Q: The target is a secondary thiamine-phosphate synthase enzyme from Acidobacteriota: MEHTTIRLETSCPTEFIDLTDRLASLVAMSGVRTGLLNVQSLHTTLGIIVNEHEPLLLADFATLLEKTAPRQASYRHDDTAVRTVNLTAGERVNGHAHCQALLLAPSACLNVVDGRLRLGQWQRVFVVELDGPRRREISVAIFGERAR

The starting nanobody, numbered sequentially along its chain, is: QVQLQESGGGLVAAGGSLRLSCAASGNIDENYDLGWYRQAPGKERELVASISYRKLPDYADSVKGRFTISRDNAKNTVYLAMASLKPEDTAVYYCAANRLVPLPGGAKLLEGPDYWGQGTQVTVSS

This is the structural model for those sequences.
């Protein structure tokens, strides 16, 4: 089994970061021929999706996330006069980001076949930043059978 | 092409403080992370703290709350303020720089350090 952490610096409040080529390279370097890759966000405001990498579609995703859980709405999580659990100094106002993240997956598990990540023609793997810019970590585990 | 010069190491009593400095020269721009690693005798070199051009810091768990990294982009200098020092902080401290790999859309991948300083000894006595 191979384990790697991808470390990122994200650049905007909402950002779709295509990691497909990096994940494919990790599979190639692992020597695994048949097995699984799991990619997992280590953050509650960073999601993982598999979808098409088309810039207008990514803009539609951002609109949908904003419509569903707007930054300007009130969230009980942000009320530090009331909340005492997990309260930290200097934390950002980010209830919207947690609510948006609820709608996304924290991880994706993908097949490795013939030494390659098995993706459809239009499938790309994104990490989705909802509370950026931030330093972020993504855990990648690859396991399976190696060539004989 | 990048040279790193550390200063500020020395001997200090437990509970004391030190401030390390590292001046970077050469072609340093917004795509460089600057940071500090340490290596204790018989151990592997480990990340202590790093900081991006945008001043986003990253800390090892063992130093959170005790150490503070900062960066002066005009001087290409990174600082490590170490407080509440413990004997287990004794190590050679290395300044490091690594170029971040830009991704489309502005995010950057962090890769291992490309450049190292010569190291400065920090010794914390009981």
């Amino acid at each position: 089994m191979e384990h790697t952490t991808i470390r990122l610096e994200t650049s905007c409040p909402t950002e779709f970061i295509d990691l497909t080529d990096r994940l494919a390279s990790l599979v190639a370097m692992s020597g695994v021929r048949t097995g699984l890759l799991n990619v997992q966000s280590l953050h509650t405001t960073l999601g993982i999706i598999v979808n098409e990498h088309e810039p207008l579609l990514l803009a539609d995703f951002a609109t949908l996330l904003e419509k569903t859980a707007p930054r300007q709405a009130s969230y009980r999580h942000d009320d530090t006069a009331v909340r005492t659990v997990n309260l930290t100094a200097g934390e950002r106002v980010n209830g919207h980001a947690h609510c948006q993240a609820l709608l996304l997956a924290p991880s994706a598990c993908l097949n490795v076949v013939d030494g390659r990540l098995r993706l459809g023609q239009w499938q790309r793997v994104f990490v989705v930043e909802l509370d950026g810019p931030r330093r972020r970590e993504i855990s990648v585990a690859i396991f399976g059978e190696r060539a004989r | 092409q990048v040279q790193l010069q550390e200063s500020g190491g020395g001997l200090v009593a437990a509970g004391g403080s030190l401030r390390l400095s590292c001046a970077a020269s050469g072609n340093i721009d917004e795509n460089y992370d600057l940071g500090w690693y340490r290596q204790a005798p018989g151990k592997e070199r480990e990340l202590v703290a790093s900081i991006s051009y945008r001043k986003l810091p990253d800390y090892a768990d063992s130093v959170k709350g005790r150490f503070t990294i900062s960066r002066d982009n005009a001087k290409n200098t990174v600082y490590l303020a170490m407080a509440s020092l413990k004997p287990e902080d004794t190590a050679v401290y290395y300044c490091a720089a690594n170029r971040l790999v830009p991704l489309p859309g502005g995010a950057k991948l962090l890769e291992g350090p490309d450049y190292w300083g010569q190291g400065t000894q920090v010794t914390v006595s009981s």

A: All structures and changes in binding here are computed, not measured.

Q: What does R54F/A107I, in the nanobody's CDR2 and CDR3, do?

A: This mutant is predicted to bind far worse, so the starting design remains the incumbent. Originally, R54 hydrogen-bonds to the backbone of target S11 and rests against target P133, while A107 makes a backbone hydrogen bond to target E15 and lies against target I17. The mutant has no reliable placement, and neither mutation can be blamed alone.

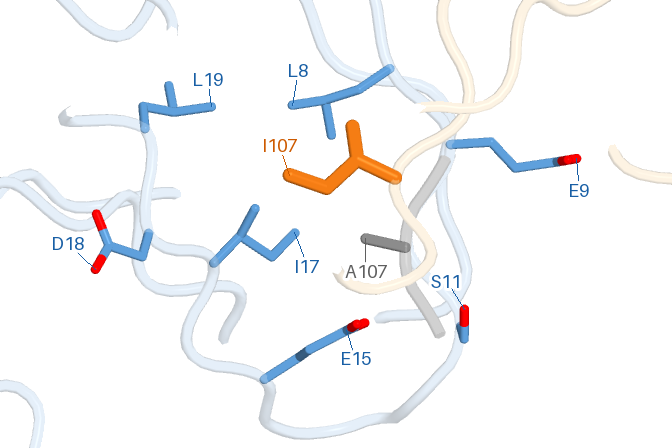
A107I near target E15 and I17, with the old side chain gray, the new one orange and target residues blue. Each close-up shows one of several predicted models, with close polar atoms joined by dashes; only those that persist from model to model count as bonds in the text.

Q: And A107W alone?

A: The modelled interaction gets far weaker, again without a trustworthy binding arrangement. The space beside target E15 and I17 probably suits a methyl group but not tryptophan's large rings.

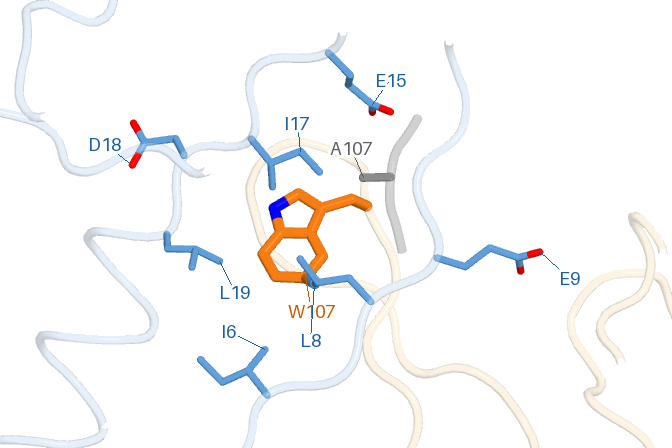
A107W beside target L8, E15 and I17.

Q: How does A107P fare?

A: It is inferior by the score. Proline touches target E15 and I17, but the hydrogen bond to E15 is gone. Proline lacks a backbone NH and restricts the loop's shape, either of which could be costly.

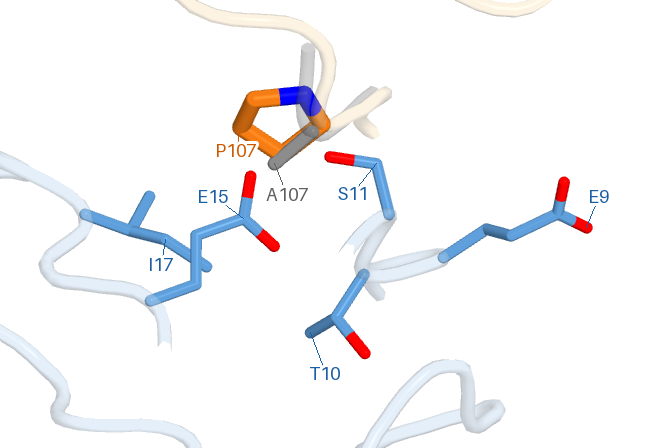
A107P with target S11, E15 and I17.

Q: What about D33P/R54F, in CDR1 and CDR2?

A: Predicted binding is worse. Nanobody D33 loses its salt bridge to target R135, which proline only grazes, and F54 keeps no lasting contact in place of arginine's with target S11 and P133. Nanobody L100 gains contact with target E9, while L110 loses contact with R135. The lost polar bonds plausibly matter, though their effects cannot be separated.

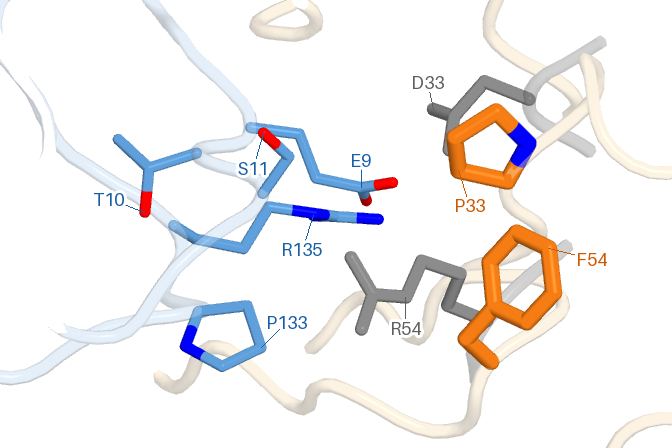
D33P/R54F near target S11, P133 and R135.

Q: What happens with G106H in CDR3?

A: The modelled interaction weakens. Both glycine and histidine only brush target S11 and E15, so the contacts offer no explanation. The loop may need glycine's flexibility.

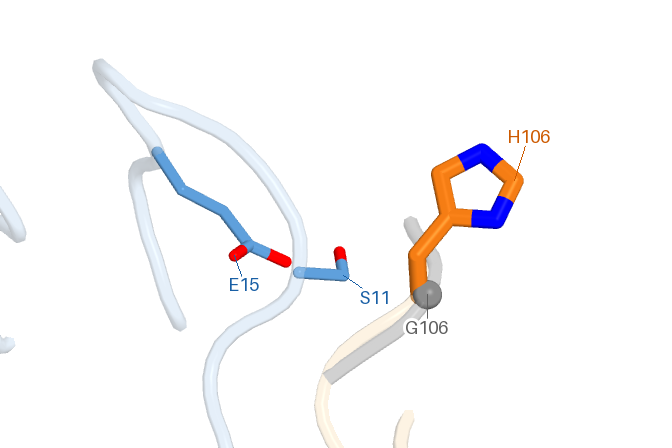
G106H beside target S11 and E15.

Q: And I51V in CDR2?

A: The score is essentially unchanged, and the incumbent stays. Either side chain is marginal to target R135, which may be why losing a carbon matters little. Nanobody R54 switches its hydrogen bond from the backbone of target S11 to that of T10.

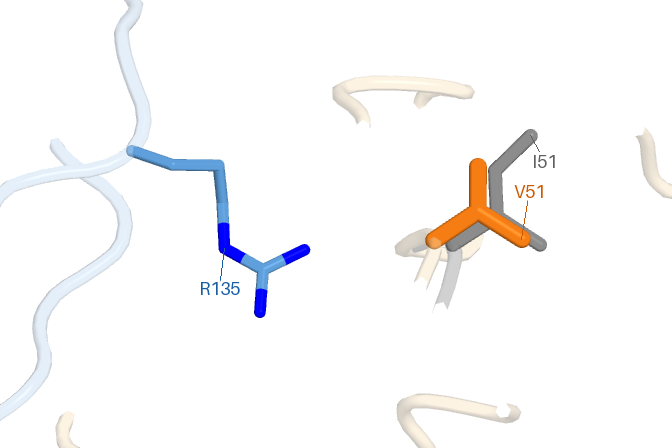
I51V near target R135.

Q: What comes of E111W in CDR3?

A: It is predicted to bind worse. Glutamate forms a salt bridge with R22, on a target helix. Tryptophan lies against that arginine but cannot complement its charge, a likely cost. Nanobody R54 also loses its hydrogen bond to target S11.

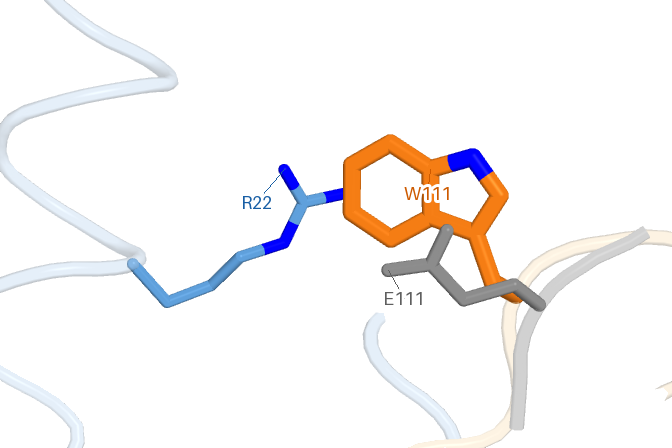
E111W beside target R22.

Q: How about L100M, also in CDR3?

A: This mutant is superior by the score and becomes the incumbent. Leucine has no persistent target contact, whereas methionine just reaches target E9. Its flexible, unbranched chain may fit the interface edge better, but so faint a contact explains little.

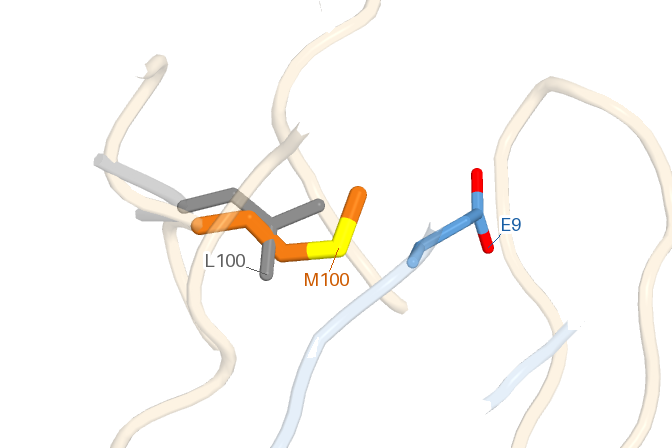
L100M near target E9.

Q: What does K108Y/L109I do to that design?

A: The modelled interaction becomes much weaker, so L100M alone goes forward. In the incumbent, nanobody K108 pairs backbone to backbone with target E9, and L109 contacts target L8. In the mutant the nanobody shifts: Y108 pairs with target R7 instead, lies against R7, L8, E9 and R135, and hydrogen-bonds to R135, while I109 has no lasting contact.

Nanobody G106 takes over the pairing with E9 and R54 forms a salt bridge to it, but hydrogen bonds vanish from nanobody S50 and L56 to R135 and from G105 to target S11. CDR3 seems to slip along the target strand, and the new contacts apparently cannot repay the losses.

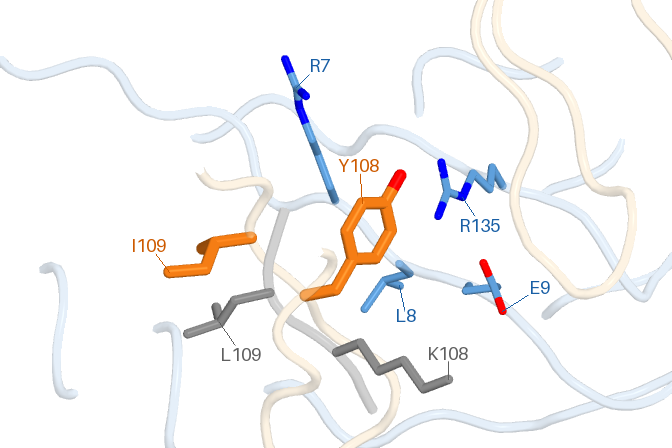
K108Y/L109I near target R7, L8, E9 and R135, with the old binder laid onto the new pose.

Q: And S50W/A107H, in CDR2 and CDR3?

A: By the score it is far inferior, and no dependable pose emerges. The incumbent's S50 hydrogen-bonds to target R135, and its A107 sits by target E15 and I17. Rings could crowd either site, so the cause is unresolved.

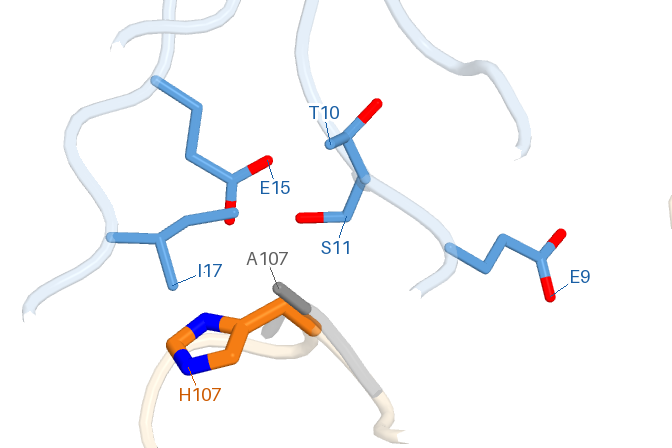
A107H near target S11, E15 and I17.

Q: What about Y32W/L110I, in CDR1 and CDR3?

A: It is predicted to bind better and becomes the incumbent, retaining L100M. Neither aromatic at nanobody position 32 holds a target contact. I110 preserves leucine's backbone pairing with target R7 and its contacts with R7, L8 and R135, but leaves E9. Nanobody M100 now settles against E9, while L109 loosens from L8. Isoleucine's preference for extended backbones may help the strand pairing, but neither mutation is isolated.

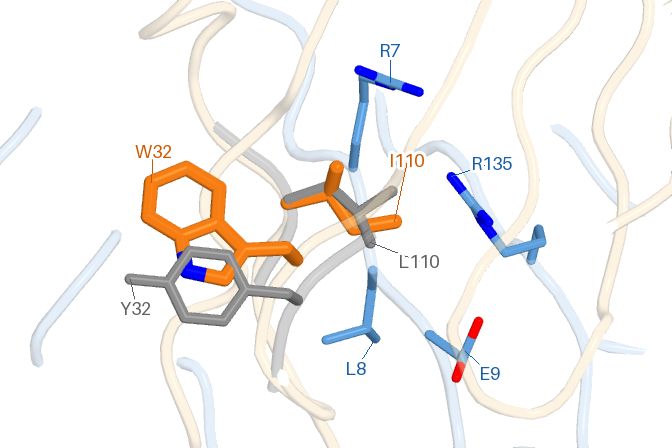
Y32W/L110I with target R7, L8, E9 and R135.

Q: How does L109I/G112P in CDR3 compare?

A: Predicted binding is about level, so neither mutation is kept. Nanobody L109 only skims target I6, R7 and L8, whereas I109 leans on target R22. Neither glycine nor proline at 112 engages the target. Nanobody S50 loses its hydrogen bond to target R135 and I110 its contact there, so gains and losses may cancel.

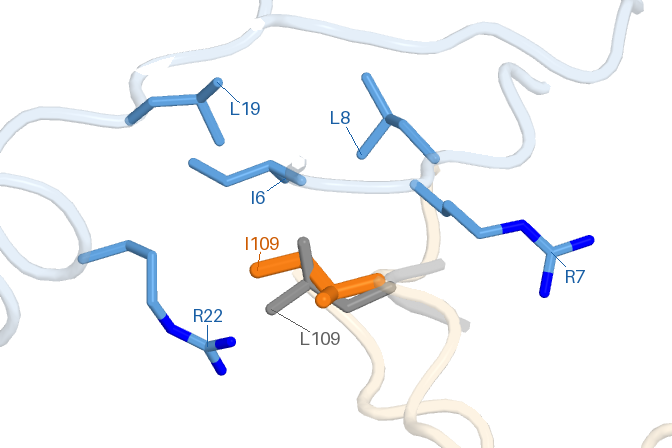
L109I among target I6, R7, L8 and R22.

Q: What does A107F do?

A: The modelled interaction is far weaker. The incumbent's alanine touches target I17, and phenylalanine reaches L8 as well. However, nanobody G105 loses its hydrogen bond to target S11, and E111 its salt bridge to target R22. The ring probably displaces the loop, consistent with every larger replacement tried here faring worse.

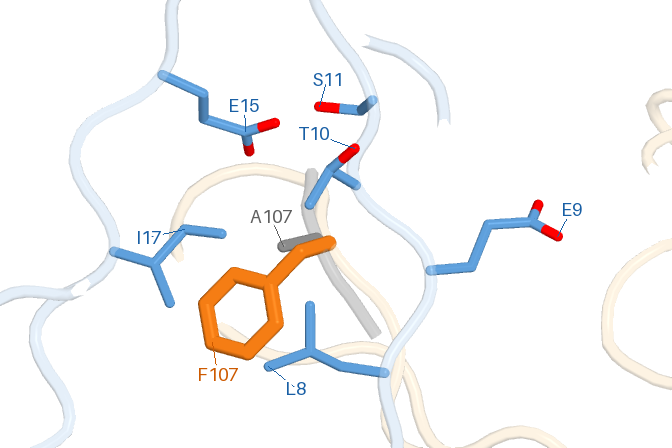
A107F beside target L8, S11 and I17.

Q: And V101I/L109I in CDR3?

A: The score hardly moves, leaving the incumbent in place. Nanobody position 101 has no regular target contact with either residue. I109 again trades faint contacts with target I6, R7 and L8 for one with R22, and nanobody R54 gains contact with target S11. These conservative swaps appear tolerated.

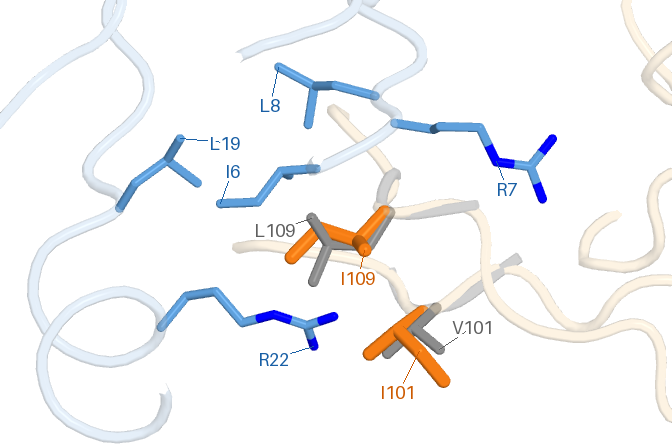
V101I/L109I near target I6, L8 and R22.

Q: What about D33E/L56T, in CDR1 and CDR2?

A: This mutant is predicted to bind worse. The longer E33 keeps the salt bridge to target R135, lies against it and adds a bridge to target R7. T56 retains leucine's backbone hydrogen bond and contact with R135, but gives up target E9, P133 and R134. Nanobody R54 also loses its hold on target S11 and P133. The lost packing may outweigh the extra charge pair, though the mutations appear only together.

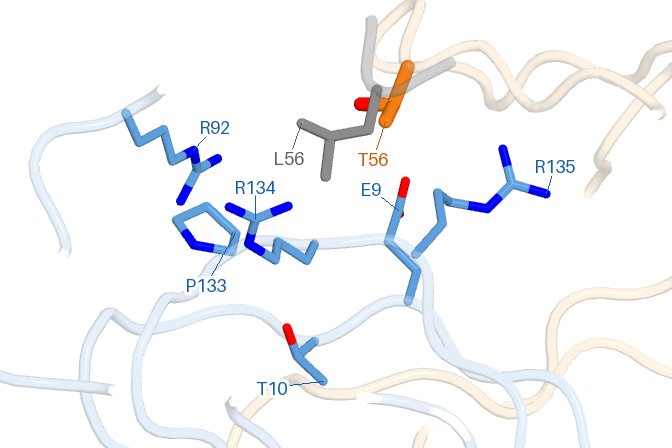
L56T near target E9, P133, R134 and R135.

Q: Which design is best overall?

A: Y32W/L100M/L110I, which is predicted to bind far better than the start: QVQLQESGGGLVAAGGSLRLSCAASGNIDENWDLGWYRQAPGKERELVASISYRKLPDYADSVKGRFTISRDNAKNTVYLAMASLKPEDTAVYYCAANRMVPLPGGAKLIEGPDYWGQGTQVTVSS

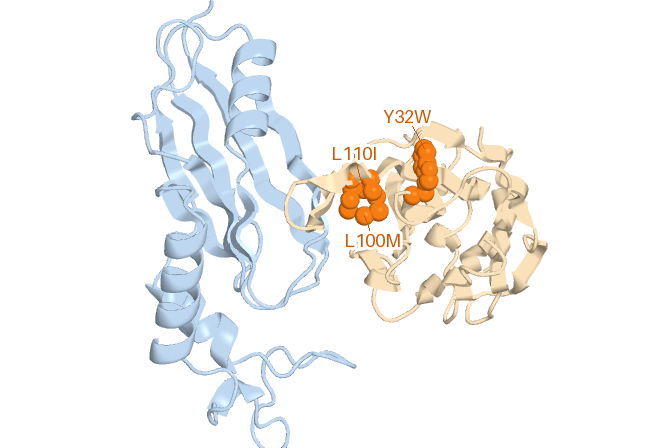
The final complex, with the target pale blue, the nanobody pale orange and side chains that differ from the start as orange spheres.

Q: What does this target want from a binder?

A: The predictions favor a CDR3 that pairs with the target strand, through the backbones of K108 to target E9 and I110 to target R7. They favor methionine at nanobody position 100 beside E9, and isoleucine at 110 in combination with tryptophan at 32. The adjoining loop does best with glycine at 106 and a small alanine at 107 against target I17, with G105 bonded to target S11.

Around this, the favored design holds target R135 with an acidic D33, the hydroxyl of S50 and the backbone of L56, whose hydrophobic side chain also covers target E9, P133 and R134. Nanobody S52 hydrogen-bonds to E9, R54 reaches target S11 and P133, and an acidic E111 meets target R22.

Conservative changes at nanobody positions 51, 101 and 109 can be tolerated. The predictions argue against bulk or proline at 107, histidine at 106, replacing the charge at 111 with an aromatic, and combinations that shift the strand pairing or strip CDR2 of its contacts, even when new contacts appear.